A binder for this site on the DUF4649 domain-containing protein from Streptococcus faces a mixed chemical problem. Helices and a loop present greasy side chains alongside backbone groups and an acidic side chain, which need polar partners if they are to give up their water. All structures and binding effects here come from a prediction model, not from laboratory tests.

Target sequence: MIDIYYLDDYKLKHHLHYNSEDLFVQEMVAMWPPFQDHFKVTKVLYQNQEISYHGQLGNLYHFMLPFLKNKQG

Starting minibinder, 91 residues: SSIRERYFRNLDIESEIYDKIKNDVFNSGRDIDAFLKARVRFRSPAQALKALLNSKKSISYEEFLEKAELYRRLSIETLKDLKEVRKRILQ

Backbone model:
């Protein structure tokens, strides 16, 4: 479960919710996601725990790779 | 067809190439890190071009052409990076 909060070009707040990591990955790697890569991420919850990330939305998945791979199988 | 229609068609072609590369990377499970880096470099100018093409803001025809050509050149150049990632995983 992943929750992402970000600001658009007009400083309006948005929220993305993904019930699974697969849905998160699918949208993050889509050619035309429902966001722009340069939008600023303000908060990320991974399994309801906040992850410290303050970068651009387009780079979030790459930053999260260690968290996704470190998950116990 | 108009110049806007030509840019849209070019973006559709690039999108099809992108999806093919994406599928090859994830089917192989190889070089995902390199793909993720190249992905943003490619789709960011493509996103900017699509936003420009859909914009209702008033800008001069000359400014529109300058920006559209810049974004298109960036997306073409960065698509080469994605093709290189694909080439490596198919070896």
């Amino acid at each position: 479960m992943i929750d992402i909060y970000y600001l658009d070009d007009y400083k309006l707040k948005h929220h993305l919710h993904y019930n699974s990591e697969d849905l998160f990955v699918q949208e993050m790697v889509a050619m035309w996601p429902p966001f722009q890569d340069h939008f600023k991420v303000t908060k990320v919850l991974y399994q309801n725990q906040e992850i410290s990330y303050h970068g651009q939305l387009g780079n979030l998945y790459h930053f999260m790779l260690p968290f996704l791979k470190n998950k116990q199988g | 067809s108009s110049i806007r229609e030509r840019y849209f068609r070019n973006l559709d072609i690039e999108s099809e190439i992108y999806d093919k590369i994406k599928n090859d990377v994830f089917n192989s499970g190889r070089d995902i890190d390199a793909f993720l880096k190249a992905r943003v470099r490619f789709r960011s100018p493509a996103q900017a071009l699509k936003a420009l093409l859909n914009s209702k803001k008033s800008i001069s025809y000359e400014e529109f052409l300058e920006k559209a050509e810049l974004y298109r050149r960036l997306s073409i150049e960065t698509l080469k990076d994605l093709k290189e990632v694909r080439k490596r995983i198919l070896q």

The binder's first helix lies against target Val29, Met31 and Trp32. Its second runs from the target helix bearing Tyr61, His62 and Leu65 to the loop bearing Gln36 and Asp37. Each round alters the best design so far, called the parent.

Round 1 makes Asp33His and Ala51Asn in the second helix, and the prediction is that binding goes up. His33 keeps the aspartate's hydrogen bond to target His62 and also reaches Leu65, as binder Ile32 now does. Asn51 hydrogen-bonds to target Gln36, where alanine had no lasting partner. Either the wider hydrophobic cover or the new polar link could explain the gain, and both replacements are carried forward.

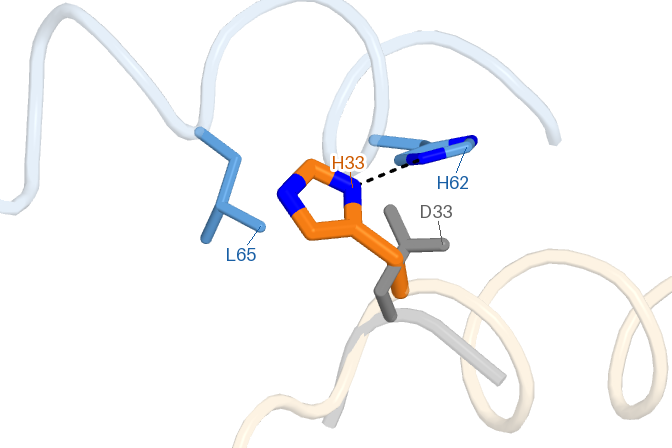
Asp33His beside target His62 and Leu65, with the old side chain gray, the new one orange and target residues blue. Here and below, any dashes link polar atoms that lie close in one sampled model; only those that persist from model to model count as bonds in the text.

In round 2, Tyr18Phe in the first helix with Ala46Leu in the second greatly weakens predicted binding. Without its hydroxyl, residue 18 loses its hydrogen bond to the backbone of target Val29, and its packing there goes too. Leu46 adds target Met31 to its Trp32 contact. The lost bond is a likely cause, although crowding by leucine may contribute.

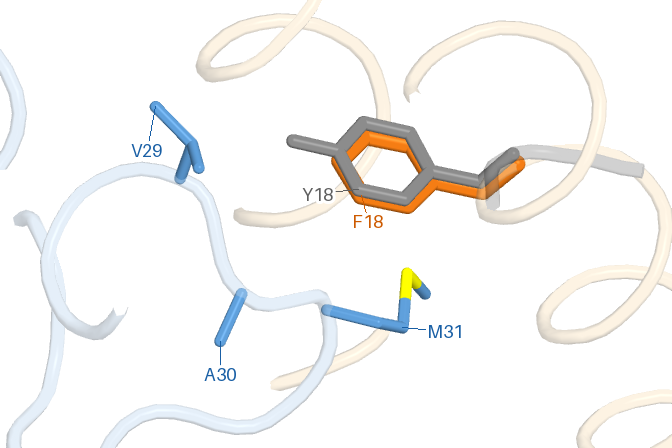
Tyr18Phe with target Val29, Ala30 and Met31.

Round 3 evaluates Arg43Met and Ala46Val in the second helix, and the computed call is strongly unfavorable. The parent's Arg43 forms a salt bridge with target Asp37 and hydrogen-bonds to the backbone of Met28 and Ala30, while binder Ala46 rests on target Trp32. Methionine cannot supply those polar interactions, a plausible cost, but the variant cannot be placed reliably enough to read its contacts.

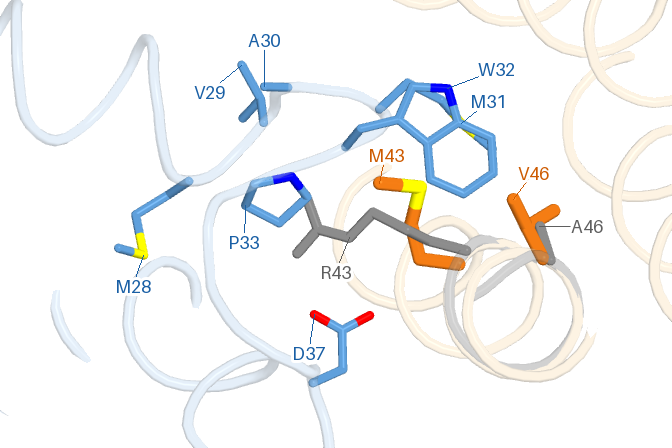
Arg43Met and Ala46Val laid onto the parent's pose, with target Met28 through Pro33 and Asp37.

For round 4, Tyr18Trp in the first helix and Lys50Glu in the second, the predicted verdict is strongly unfavorable. In the parent, Tyr18 bonds to the backbone of target Val29 and Lys50 lies against target Trp32. The variant's position is uncertain, so we can only suspect the larger ring, the reversed charge or both.

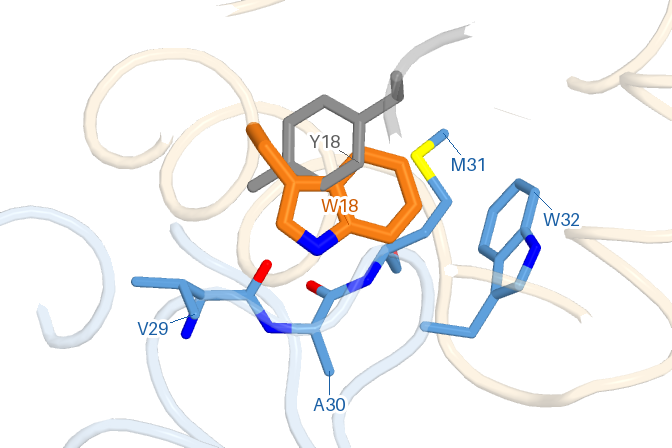
Tyr18Trp laid onto the parent's pose, with target Val29 through Trp32.

The round 5 variant, with Lys22Met in the first helix and Phe42Val in the second, is expected to bind far less tightly than the parent. Lys22 had covered target Val29, and Phe42 target Met31. Valine is shorter than phenylalanine and less suited to a helix, which may matter, but no dependable arrangement of the complex emerges to check this.

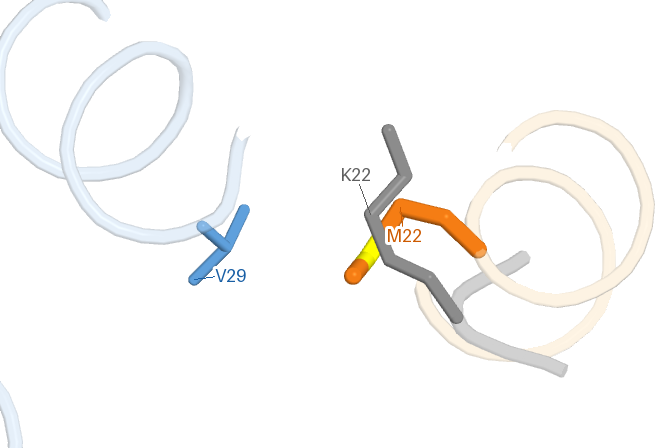
Lys22Met with target Val29.

Round 6 brings Arg39Met in the second helix and Leu70Lys in the third, and modelled binding is up. Residue 39 trades hydrogen bonds to the backbone of target Met28 and Gly58 for packing against Val29. Binder Ile32 gains target Tyr61, and binder Gln47 gains a bond to the backbone of target Phe35. Methionine may be cheaper to bury here than a charged arginine. Residue 70 stays off the interface, though an indirect effect is possible. Both replacements enter the parent.

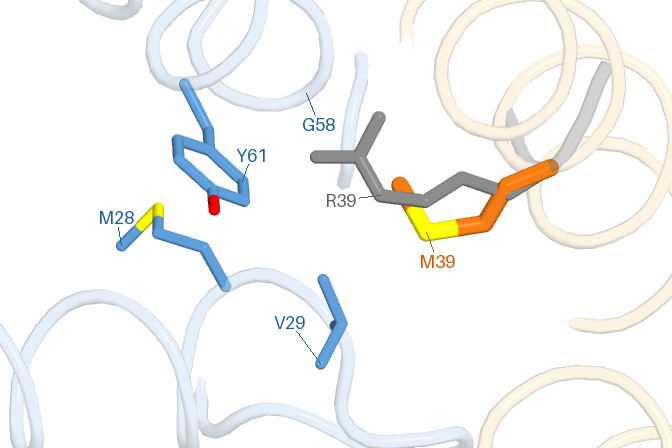
Arg39Met with target Met28, Val29, Gly58 and Tyr61.

In round 7, Ser15Leu in the first helix with Lys37Leu in the second sharply weakens predicted binding. Ser15 sits against target Met31 in this parent, whereas Leu15 meets Trp32. Binder Leu11 loses that tryptophan, and binder Tyr18 loses its hold on target Val29. Since residue 37 still contacts target His62, bulk at position 15 seems the likelier problem.

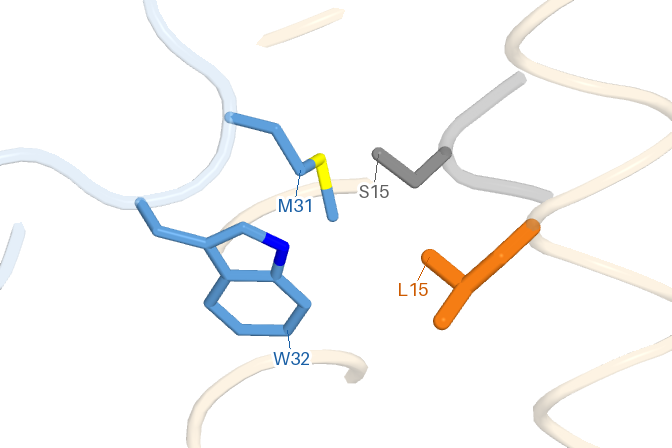
Ser15Leu with target Met31 and Trp32.

Round 8 tests Ser15Ala in the first helix and Asp31Asn in the following loop, and the computed call is neutral. Alanine meets target Met31 as serine does, and binder residue 31 has no persistent contact in either form. Small size apparently matters more than the hydroxyl at position 15. The parent stays.

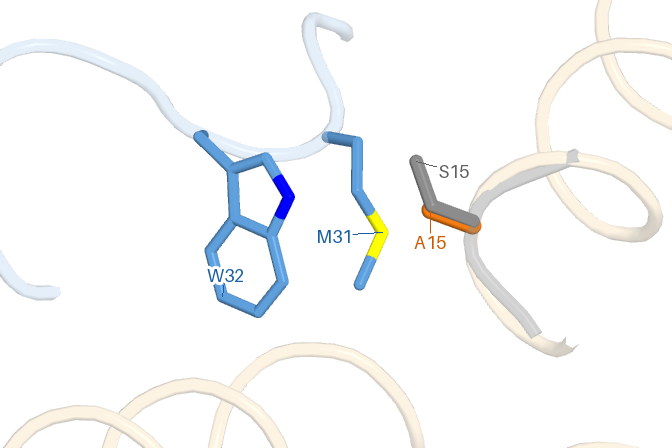
Ser15Ala with target Met31 and Trp32.

Looking at round 9, Ile32Met and Lys37Val in the second helix, the predicted verdict is neutral. Met32 keeps target Leu65 but gives up Tyr61, and Val37 only grazes target His62. These contacts appear to tolerate some loosening, but neither replacement is kept.

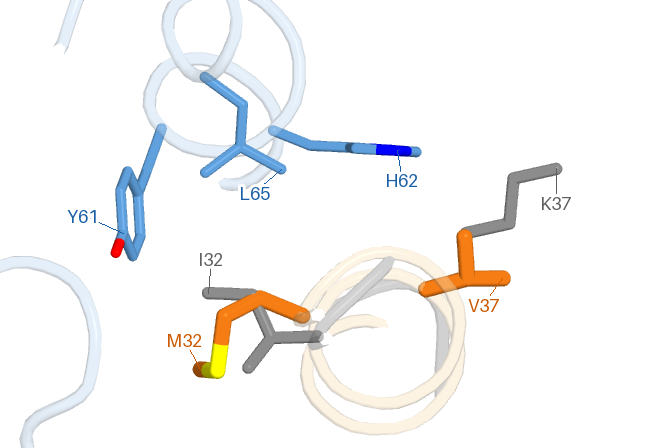
Ile32Met and Lys37Val with target Tyr61, His62 and Leu65.

The round 10 variant, with Phe26Tyr in the first helix and Asp31Met in the loop, is modelled as binding far less tightly. Phe26 covers target Val25 and Val29, whereas tyrosine meets target Gln26 instead, and binder Tyr18, Ile32 and Lys37 all lose packing. The loop residue remains unengaged. A hydroxyl may be unwelcome against the valines, shifting the binder.

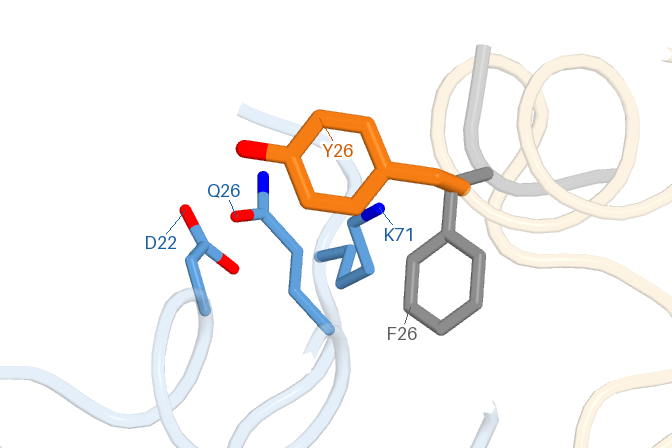
Phe26Tyr with target Asp22, Gln26 and Lys71, the old binder laid onto the new pose.

Round 11 pairs Leu36Phe with Gln47Arg in the second helix, and predicted binding is far down. Leu36 fits against target Tyr61, His62 and Leu65, but phenylalanine misses Leu65. Arg47 forfeits glutamine's bonds to the backbone of target Phe35 and Asp37 and merely brushes Trp32 and Pro33. Either loss could account for the fall.

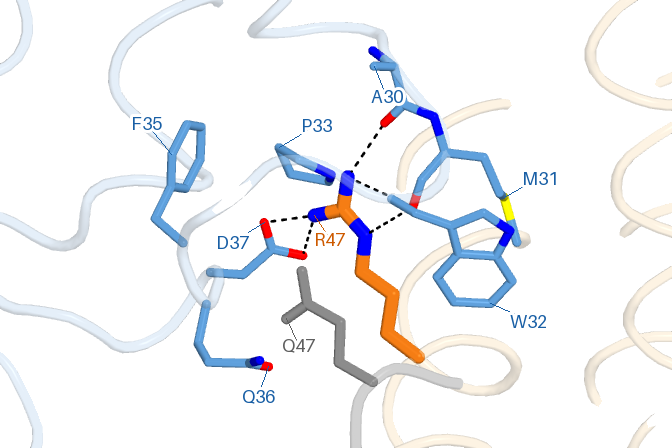
Gln47Arg with the target loop, including Trp32, Pro33, Phe35 and Asp37.

In round 12, Leu11Tyr in the first helix with Val40Trp in the second greatly weakens computed binding. Tyr11 retains target Trp32. Trp40 keeps valine's contacts with target Asp37 and Gly58, adding Asn59 and a bond to the Gly58 backbone. Yet binder Tyr18, Phe26 and Lys37 lose packing, suggesting that added bulk buys local contact at the expense of the overall fit.

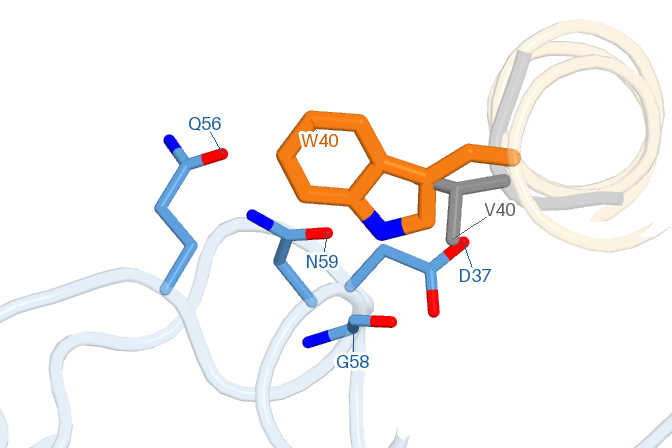
Val40Trp with target Asp37, Gln56, Gly58 and Asn59.

Round 13 examines Phe42Leu and Lys50Trp in the second helix, and the prediction is strongly unfavorable. Leu42 no longer holds target Met31. Trp50 takes lysine's place against target Trp32, while binder Leu11 loses that contact. New hydrogen bonds elsewhere do not compensate, and the cause may be the missing phenyl ring, the added indole or both.

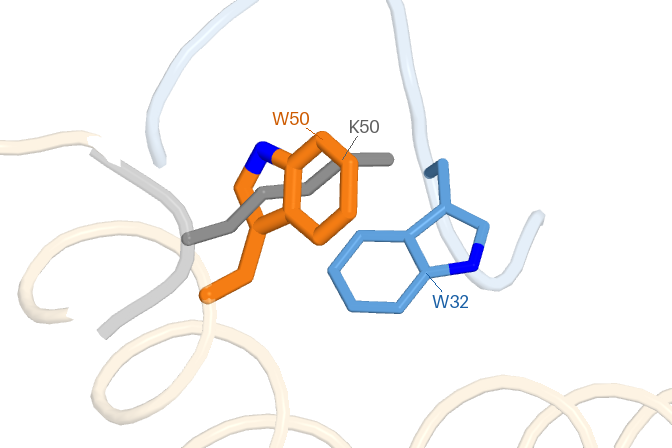
Lys50Trp with target Trp32.

For round 14, Leu36Phe and Arg43Tyr in the second helix, the modelled verdict is strongly unfavorable. Tyrosine cannot reproduce arginine's salt bridge to target Asp37. However, the variant has no trustworthy placement, and Leu36Phe also appears in the round 11 loss, so we cannot blame position 43 alone.

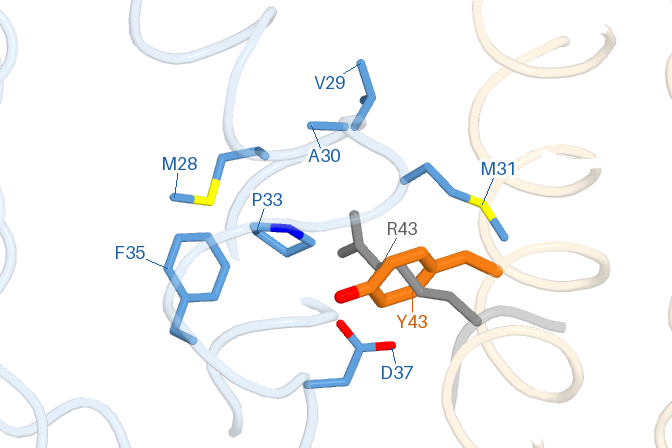
Arg43Tyr with target residues including Met28, Ala30 and Asp37.

The round 15 variant, with Lys37Thr and Gln47His in the second helix, is expected to bind about as tightly as the parent. Thr37 makes only faint contact with target His62. His47 exchanges glutamine's backbone bonds for one to the backbone of target Met31, and lies against Trp32 and Pro33. Comparison with Arg47 suggests that bonding to this loop matters more than the exact partner. The parent is retained.

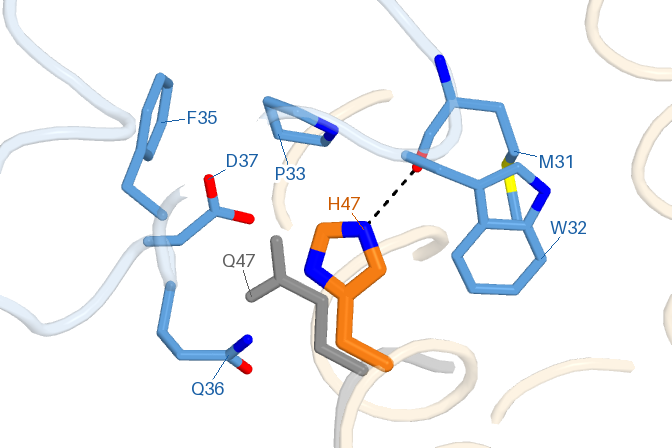
Gln47His with target Met31 through Pro33 and Phe35 through Asp37.

Round 16 combines Arg30Gln in the binder's loop with Leu36Trp in the second helix, and computed binding is sharply down. Residue 30 has no stable target contact before or after. Trp36 reaches target Met28, Val29 and Gly58 but abandons Leu65, while binder Lys37, Met39 and Val40 lose contacts. As with phenylalanine, an aromatic ring seems to fit this position poorly.

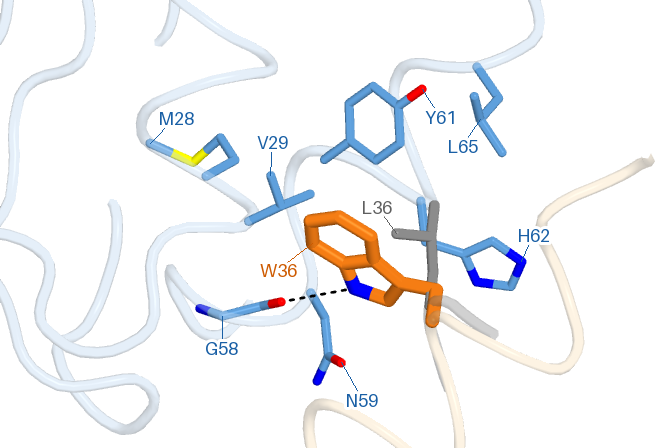
Leu36Trp with target residues including Met28, Val29, Gly58, Tyr61, His62 and Leu65.

The best design is the round 6 variant, carrying Asp33His, Arg39Met, Ala51Asn and Leu70Lys. It is predicted to bind far better than the start, with a confidently modelled interface.

Final sequence: SSIRERYFRNLDIESEIYDKIKNDVFNSGRDIHAFLKAMVRFRSPAQALKNLLNSKKSISYEEFLEKAEKYRRLSIETLKDLKEVRKRILQ

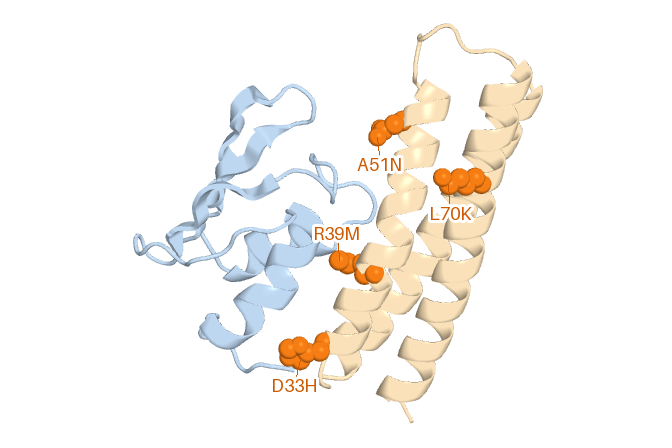
The whole final complex, with the target pale blue, the binder pale orange and side chains that differ from the start as orange spheres.

The predictions favor closely fitted hydrophobic cover, although the paired replacements make each preference an inference. Binder Phe26 and Met39 cover target Val29, and binder Phe42 covers target Met31. Binder Leu11, Ala46 and Lys50 surround target Trp32, while binder Leu36, with Ile32 and His33, fits the target's Tyr61, His62 and Leu65 patch.

They also favor polar groups that reach the target's backbone and loop: the binder's Tyr18 hydroxyl, a positively charged Arg43, a hydrogen-bonding glutamine or histidine at 47, and Asn51. Binder position 15 does best small, whereas 32 and 37 allow some variation. The changes they disfavor are added bulk at 15 or 40, aromatic rings at 36, a hydroxyl at 26, a smaller side chain at 42, and giving up Tyr18 or Arg43.